The target was a Hedgehog/Intein (Hint) domain-containing protein from Alphaproteobacteria.

Target sequence: MINSKTAIELQGIAALGGSLEVDGSRYTALELQGIAALLWPNAYLKVHNSASKTAMEMQDIASIKPGQVVFA

Starting antibody Fv, numbered sequentially along each chain: VH: EVQLVESGGGLVQPGGSLRLSCAASGFTISSYAMNWVRQAPGKGLEWVGQITNKSMGSTTHYAESVKGRFTISRDDSKNSLYLQMNSLKTEDTAVYYCARVDDSDYGIDYWGQGTTVTVSS VL: DIVMTQTPLSLSVTPGQPASISCKSSQSLTEGDEKKFLNWVLQKPGQSPQRLIYEASNRDSGVPDRFSGSGSGTDFTLKISRVEAEDVGVYYCMQSLGPRTFGQGTKLEIK

Modelled complex:
């Protein structure tokens, strides 16, 4: 689980085809949406500590790349 | 001055193998994601694959048309990028370009001169 | 894959006249902070490709100011205000949001 990178650094990993597992409490819902939007096909974003996000925030993040976001 | 110089192209029969090289100068190749892009005769540009920079794990990605047959690698000590092509098909005939990925928008900021691969009986 | 569609595929222009090339993507290339994952690439006759425009509208170093890029979302345009003989070649749009895909190319000729 990555917990020391900025949202911009995570965007770079996603934009180059990487999959990510992140601490959801360290990033805003908008930041997580921005990361998810850059995921390549078959890459995923796994968001740990998802209790830090409301149900609506989780829906917004998941809708960006359906099937590619996992909450834990 | 950034330069990318490809070599290793040639004529090969279907089912054969070929290894392309790309020598980089003017920058440290391991600091950038590097791509291979090809252009069949009289056709447009087609992305072949990528190796990410060293700090991102040097992971590789491939177009579906070459997956399982082509392998991208990098030798940091020689500042060089490689494309190993196995099980070549006639549709792999193309000019192959080495390309550097720009960190700002993940587009391609520098292209090499290209090396020609011809796959025919 | 993100499909990139260029129009026209061929363009014949009298020197000094404007030219316009359209590129449409199958998905939005604009995310978050208005970063635009769209490049324009020129391949002059007998040469390798070279970057012309990055982030939809920024000219690369050494590119004359008669070249301009615009657009957002799925619709992008490259304009040449006054075509010169050195502008001949094939222009490609390329997306960098995912595994790179290119438009079919627009061949620019002088008539």
């Amino acid at each position: 689980m990555i917990n020391s990178k900025t949202a911009i650094e995570l965007q770079g990993i996603a934009a180059l085809g990487g999959s990510l597992e992140v601490d959801g409490s360290r990033y805003t819902a908008l930041e997580l949406q921005g990361i998810a939007a850059l995921l390549w096909p078959n890459a995923y974003l796994k968001v740990h500590n998802s209790a830090s996000k409301t149900a609506m925030e989780m829906q917004d993040i998941a809708s960006i790349k359906p099937g590619q976001v996992v909450f834990a | 001055e950034v330069q990318l110089v490809e070599s290793g192209g040639g004529l090969v029969q279907p089912g054969g193998s070929l290894r392309l090289s790309c020598a980089a100068s003017g920058f440290t190749i391991s600091s950038y994601a590097m791509n291979w892009v090809r252009q069949a005769p009289g056709k447009g540009l087609e992305w072949v694959g990528q190796i990410t920079n060293k700090s991102m794990g040097s992971t590789t990605h491939y177009a579906e048309s070459v997956k399982g047959r082509f392998t991208i690698s990098r030798d940091d000590s020689k500042n060089s990028l490689y494309l190993q092509m196995n099980s070549l098909k006639t549709e792999d005939t193309a000019v192959y370009y080495c390309a550097r990925v720009d960190d700002s928008d993940y587009g391609i900021d520098y292209w090499g001169q290209g090396t020609t691969v011809t796959v025919s009986s | 894959d993100i499909v990139m569609t260029q129009t026209p595929l061929s363009l014949s222009v009298t020197p000094g006249q404007p030219a316009s090339i359209s590129c449409k993507s199958s998905q939005s290339l604009t995310e978050g902070d208005e970063k635009k994952f769209l490049n324009w690439v020129l391949q002059k006759p007998g040469q390798s490709p070279q970057r012309l425009i990055y982030e939809a509208s920024n000219r690369d170093s050494g590119v004359p100011d008669r070249f301009s890029g615009s657009g957002s979302g799925t619709d992008f345009t490259l304009k040449i205000s006054r075509v010169e003989a050195e502008d001949v070649g094939v222009y490609y749009c390329m997306q960098s949001l995912g595994p790179r895909t290119f438009g079919q190319g627009t061949k620019l000729e002088i008539k």

All structures and effects on binding were predicted by computation, and none was measured.

The predicted verdict on heavy-chain Y106Q was greatly reduced binding. In the starting design, which served as the first baseline, this CDR-H3 tyrosine lay against G12, A15 and L16 of a target helix. The mutant could not be placed on the target with confidence. Glycine and alanine leave a shallow surface on a helix, which a broad aromatic ring probably covered better than a flexible, polar glutamine could. The tyrosine was kept.

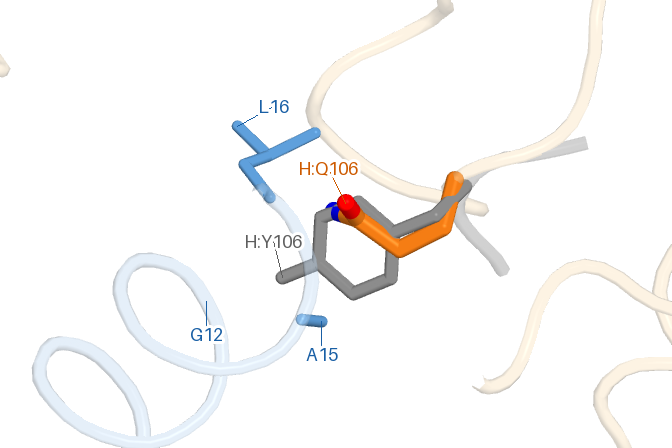
Heavy-chain Y106Q beside target G12, A15 and L16, with the old side chain in gray, the new one in orange and the target residues in blue. Each close-up shows one of several predicted models, with close polar atoms joined by dashes; some don't hold up in repeat predictions, and the text doesn't count them.

Light-chain P99L left the antibody a much weaker predicted binder and was set aside. The proline, in CDR-L3, had rested against target W40, a loop residue also contacted by heavy-chain W47, Q50 and H61. No reliable bound arrangement emerged with leucine. Proline both stacks well on tryptophan and restrains its own backbone, so leucine may have disturbed the contact and the loop shape together.

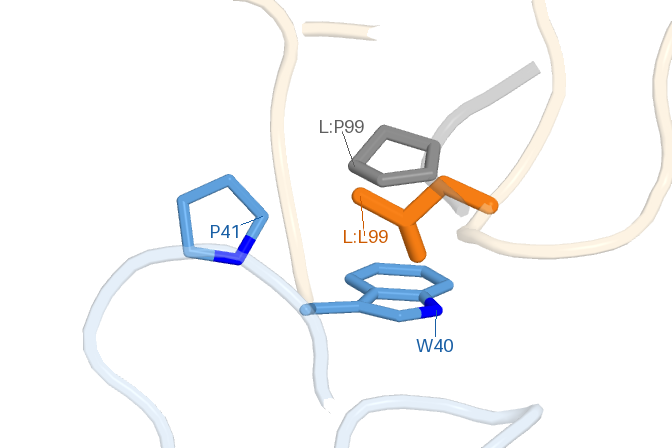
Light-chain P99L, superimposed on the baseline pose, with target W40 and P41.

The light-chain E31V mutant showed a gain in predicted affinity. The CDR-L1 glutamate had only grazed target A37, whereas valine settled against target G34 and A37. Elsewhere, heavy-chain M56 lost its contact with target G12. A compact hydrophobic side chain plausibly suited this nonpolar stretch of helix better than a carboxylate, which is costly to remove from water. This mutant became the baseline.

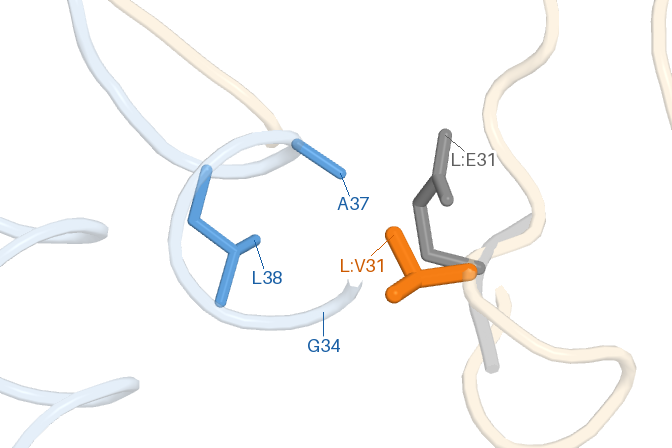
Light-chain E31V with target G34, A37 and L38.

For light-chain K35R, the computed verdict was improved binding. Neither the lysine nor the arginine at this CDR-L1 position made a persistent contact with the target, and both carry a positive charge. The contacts therefore did not explain the improvement. The mutation was carried forward with E31V.

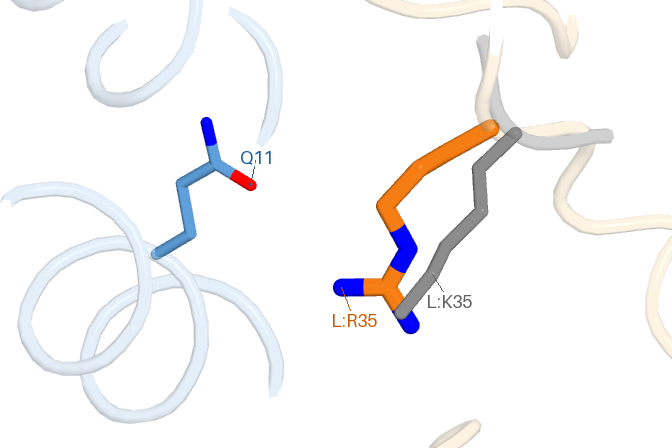
Light-chain K35R with target Q11.

Heavy-chain Y106Q, made again on the updated baseline, left a far weaker binder in the model. This time the glutamine could be placed, and it touched the same target residues as the tyrosine, G12, A15 and L16. Contacts also appeared between heavy-chain V101 and target L16 and between light-chain L97 and target L38. Reaching the same neighbours was apparently no substitute for covering them with an aromatic face, and the baseline stood.

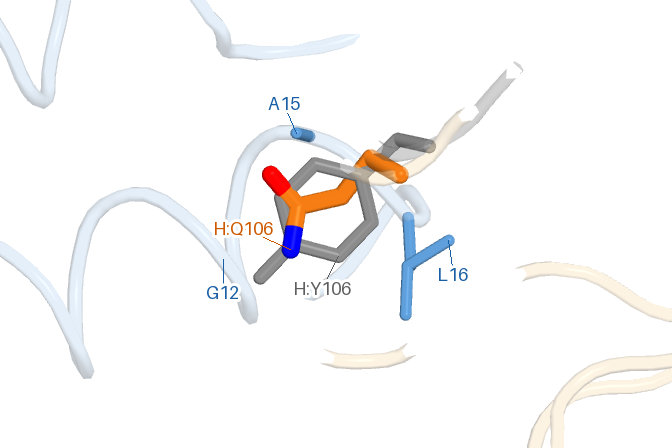
Heavy-chain Y106Q on the updated baseline, with target G12, A15 and L16.

The light-chain R100I mutant suffered a large loss of predicted affinity and was not retained. The CDR-L3 arginine had made only glancing contact with target A15 and W40, and isoleucine held no consistent contact at all. So small a change in contacts hardly accounted for the size of the loss. The arginine may have contributed through its charge or by supporting the surrounding loops.

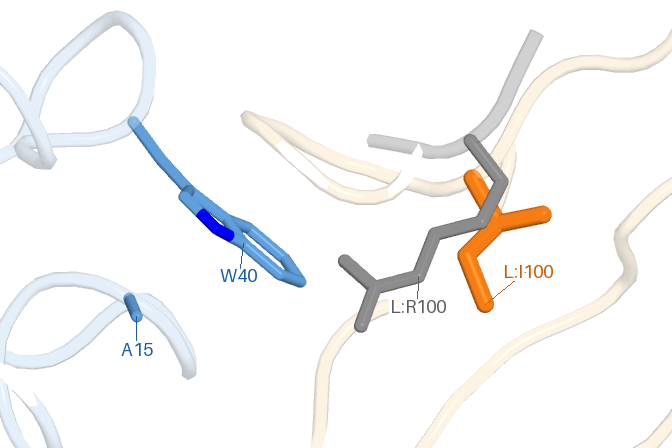
Light-chain R100I with target A15 and W40.

The modelled verdict on heavy-chain Y106P was sharply reduced binding. Where tyrosine had covered target G12, A15 and L16, the proline mutant gave no dependable pose. Proline lacks the reach of the aromatic ring and restricts the backbone, so it may have both uncovered the target helix and distorted CDR-H3. Tyrosine again stayed in place.

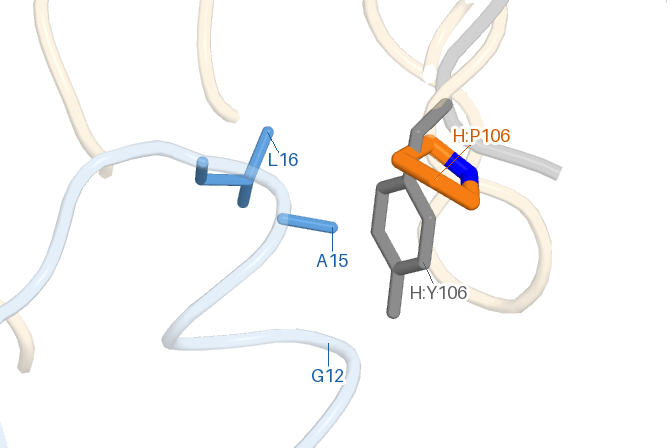
Heavy-chain Y106P with target G12, A15 and L16.

Light-chain G98R made the antibody a much poorer predicted binder and was discarded. The CDR-L3 glycine had sat at the edge of target W40, and with arginine the position of the antibody on the target became uncertain. A long side chain could have crowded the site or disfavored a backbone shape that glycine allowed. Its positive charge may also have been unwelcome near target K65.

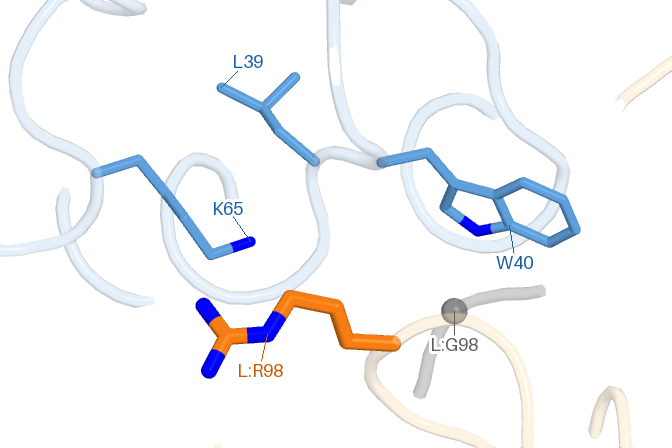
Light-chain G98R with target L39, W40 and K65.

The reversion light-chain V31E brought a loss of predicted affinity. In the current baseline the valine lay against target A37 and L38. The restored glutamate had no lasting hold on the target, and light-chain P99 also lost its contact with target P41. This agreed with the earlier comparison and suggested that the preference for a nonpolar residue persisted alongside light-chain R35. Valine was retained.

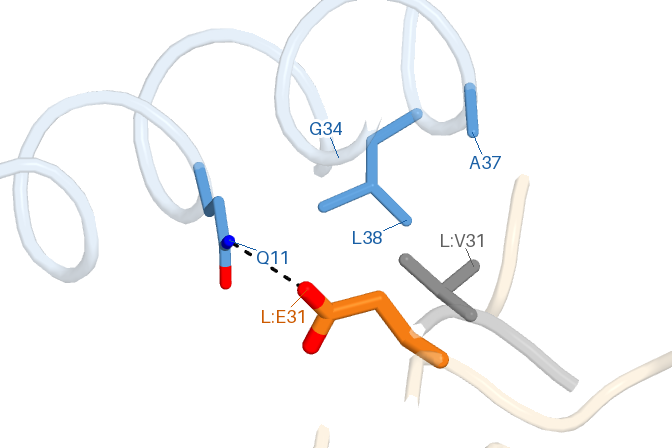
Light-chain V31E with target Q11, G34, A37 and L38.

The verdict on light-chain G98E was reduced predicted binding. Unlike the glycine, which only brushed target W40, glutamate leaned on target P41 and formed a salt bridge with target K65. Its neighbour, light-chain P99, lost contact with P41 in turn. The favorable charge pairing may explain why glutamate cost less than arginine, but both results suggested that this part of the loop accommodated a long side chain poorly. Glycine remained in the baseline.

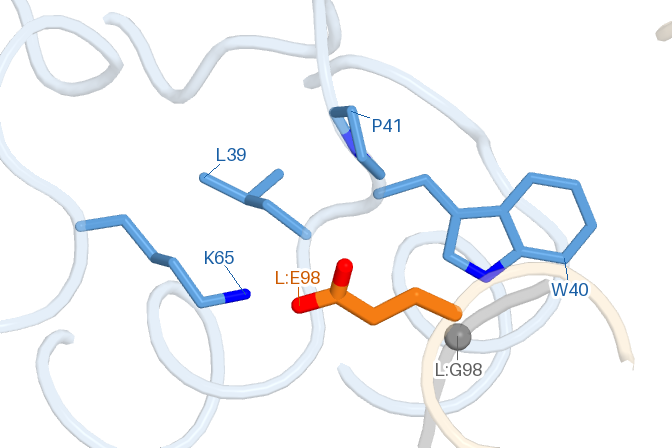
Light-chain G98E with target L39, W40, P41 and K65.

Light-chain V31Y left the antibody a weaker binder by prediction. Valine had contacted target A37 and L38, while tyrosine lay along target Q33, G34 and A37 and formed a hydrogen bond with Q33. The new interactions thus came at the expense of the contact with L38. Together with the glutamate result, this suggested that a small nonpolar side chain fitted better than a longer one with a polar end, and valine was kept.

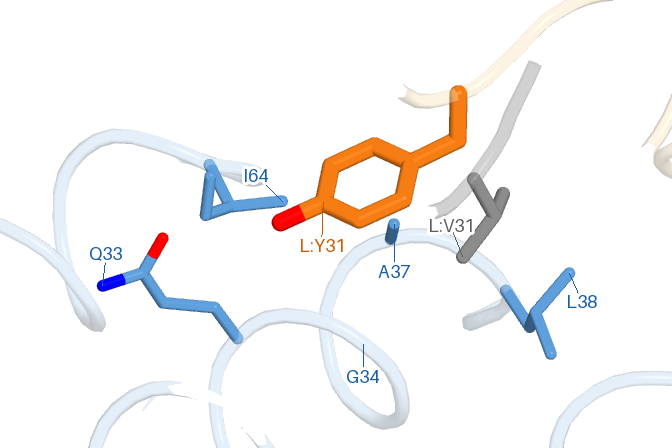
Light-chain V31Y with target Q33, G34, A37, L38 and I64.

The light-chain L97M mutant gained predicted affinity. The CDR-L3 leucine had only skimmed target A37, L38 and W40, whereas methionine packed against A37 and L38. Its unbranched, flexible side chain probably adapted to the helix surface more readily than branched leucine. The gain came despite lost contacts between heavy-chain A33 and target L16, heavy-chain H61 and target G17, and light-chain V31 and target A37. L97M joined E31V and K35R in the baseline.

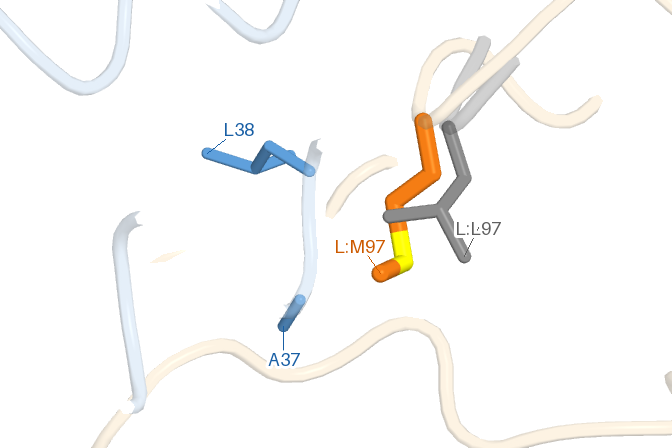
Light-chain L97M with target A37 and L38.

For heavy-chain Y106E, the predicted verdict was reduced binding. Glutamate preserved the contacts with target G12, A15 and L16, and heavy-chain H61 regained its contact with target G17. As with glutamine and proline, the missing aromatic surface was a likely cause of the loss. The contacts did not reveal why the penalty was milder here, although the baseline also differed. The mutation was not adopted.

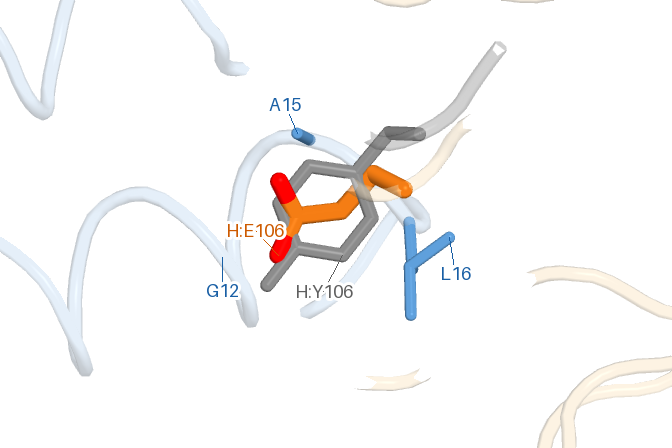
Heavy-chain Y106E with target G12, A15 and L16.

Heavy-chain T52Y yielded a far weaker modelled binder. The CDR-H2 threonine had been in marginal contact with target L16. Tyrosine pressed against target I13 and L16 and hydrogen bonded to the backbone of I13, but heavy-chain M56 lost its own contact with L16. The ring may have intruded on a surface that the methionine already served well, at a cost the hydrogen bond did not repay. Threonine was kept.

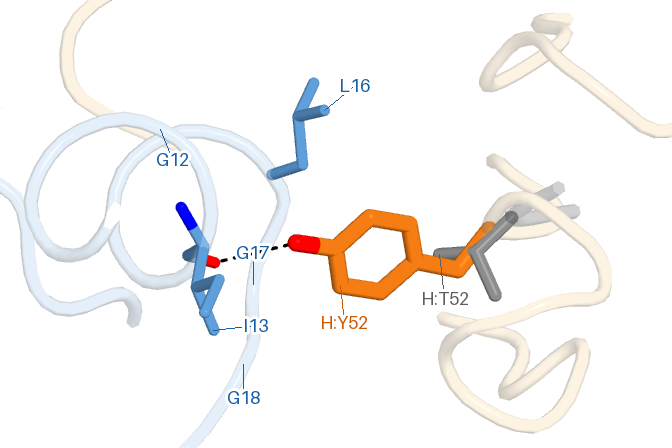
Heavy-chain T52Y with target G12, I13, L16, G17 and G18.

The heavy-chain Q50V mutant showed a steep fall in predicted affinity and was dropped. The CDR-H2 glutamine had hydrogen bonded to the backbone of target L16 while lying against target W40, and valine scarcely reached either. Heavy-chain A33 and T52 picked up contacts with target L16, as did heavy-chain M56 with target G12, but heavy-chain Y106 parted from target L16 and light-chain V31 from target L38. Glutamine seemed to provide both the length to span the site and an amide to satisfy the target backbone, neither of which valine could offer.

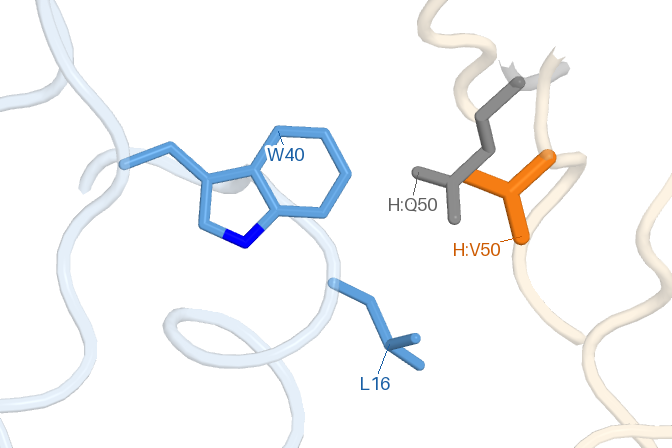
Heavy-chain Q50V with target L16 and W40.

The computed verdict on light-chain F37L was greatly reduced binding. The CDR-L1 phenylalanine had packed against target L38, which the smaller leucine only just reached. Light-chain M97 also lost its contact with L38, and heavy-chain Y106 lost its contact with target L16. The ring probably supported packing beyond its own direct partner, so that hydrophobicity alone was insufficient. The baseline was unchanged.

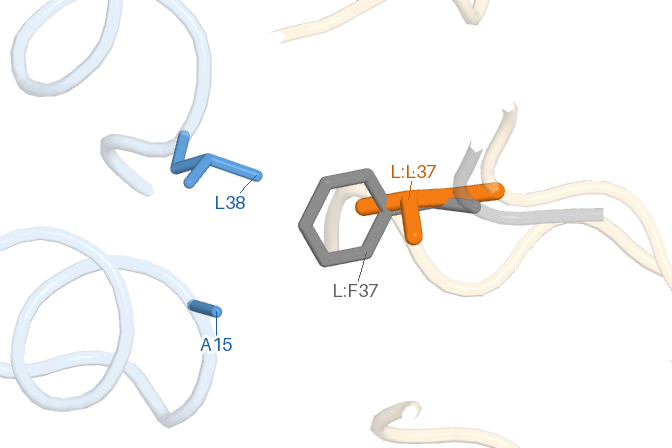
Light-chain F37L with target A15 and L38.

The best design overall carried light-chain E31V+K35R+L97M with the starting heavy chain. It was predicted to bind far better than the starting design, and its interface was modelled with moderate confidence.

Final sequence: VH: EVQLVESGGGLVQPGGSLRLSCAASGFTISSYAMNWVRQAPGKGLEWVGQITNKSMGSTTHYAESVKGRFTISRDDSKNSLYLQMNSLKTEDTAVYYCARVDDSDYGIDYWGQGTTVTVSS VL: DIVMTQTPLSLSVTPGQPASISCKSSQSLTVGDERKFLNWVLQKPGQSPQRLIYEASNRDSGVPDRFSGSGSGTDFTLKISRVEAEDVGVYYCMQSMGPRTFGQGTKLEIK

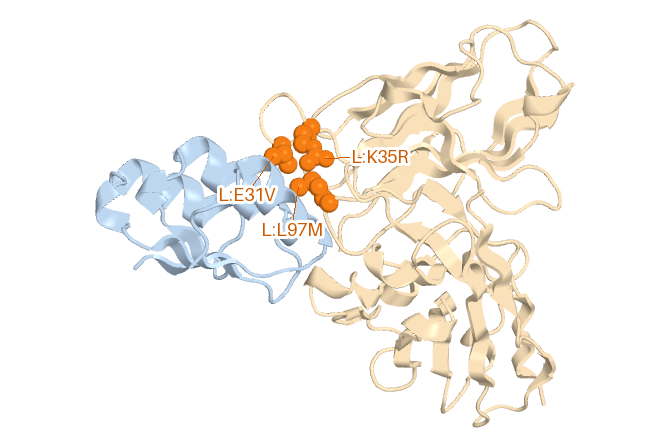
The whole final complex, with the target in pale blue, the antibody in pale orange and the side chains of light-chain E31V+K35R+L97M as orange spheres.

Taken together, the predictions favored close, largely nonpolar packing on two helical patches of the target and around its loop residue W40. On the patch formed by target G12, I13, A15 and L16, they favored the aromatic ring of heavy-chain Y106, with a small residue at heavy-chain position 52 apparently leaving room for heavy-chain M56. On the patch formed by target G34, A37 and L38, they favored compact V31, aromatic F37 and flexible M97 in the light chain. Target W40 was held by light-chain P99 and heavy-chain W47, Q50 and H61, with Q50 also supplying a hydrogen bond to the backbone of target L16. Heavy-chain W47, M56 and H61 were never mutated, so their roles rested on modelled contacts alone.

The predictions also favored glycine at light-chain position 98 and arginine at light-chain positions 35 and 100, although these residues made little or no direct contact. They disfavored polar or charged replacements over the nonpolar patches, removal of the aromatic rings, replacement of heavy-chain Q50 or light-chain P99 with an aliphatic branched residue, and added bulk at heavy-chain position 52 or light-chain positions 31 and 98, even when it brought a new hydrogen bond or salt bridge.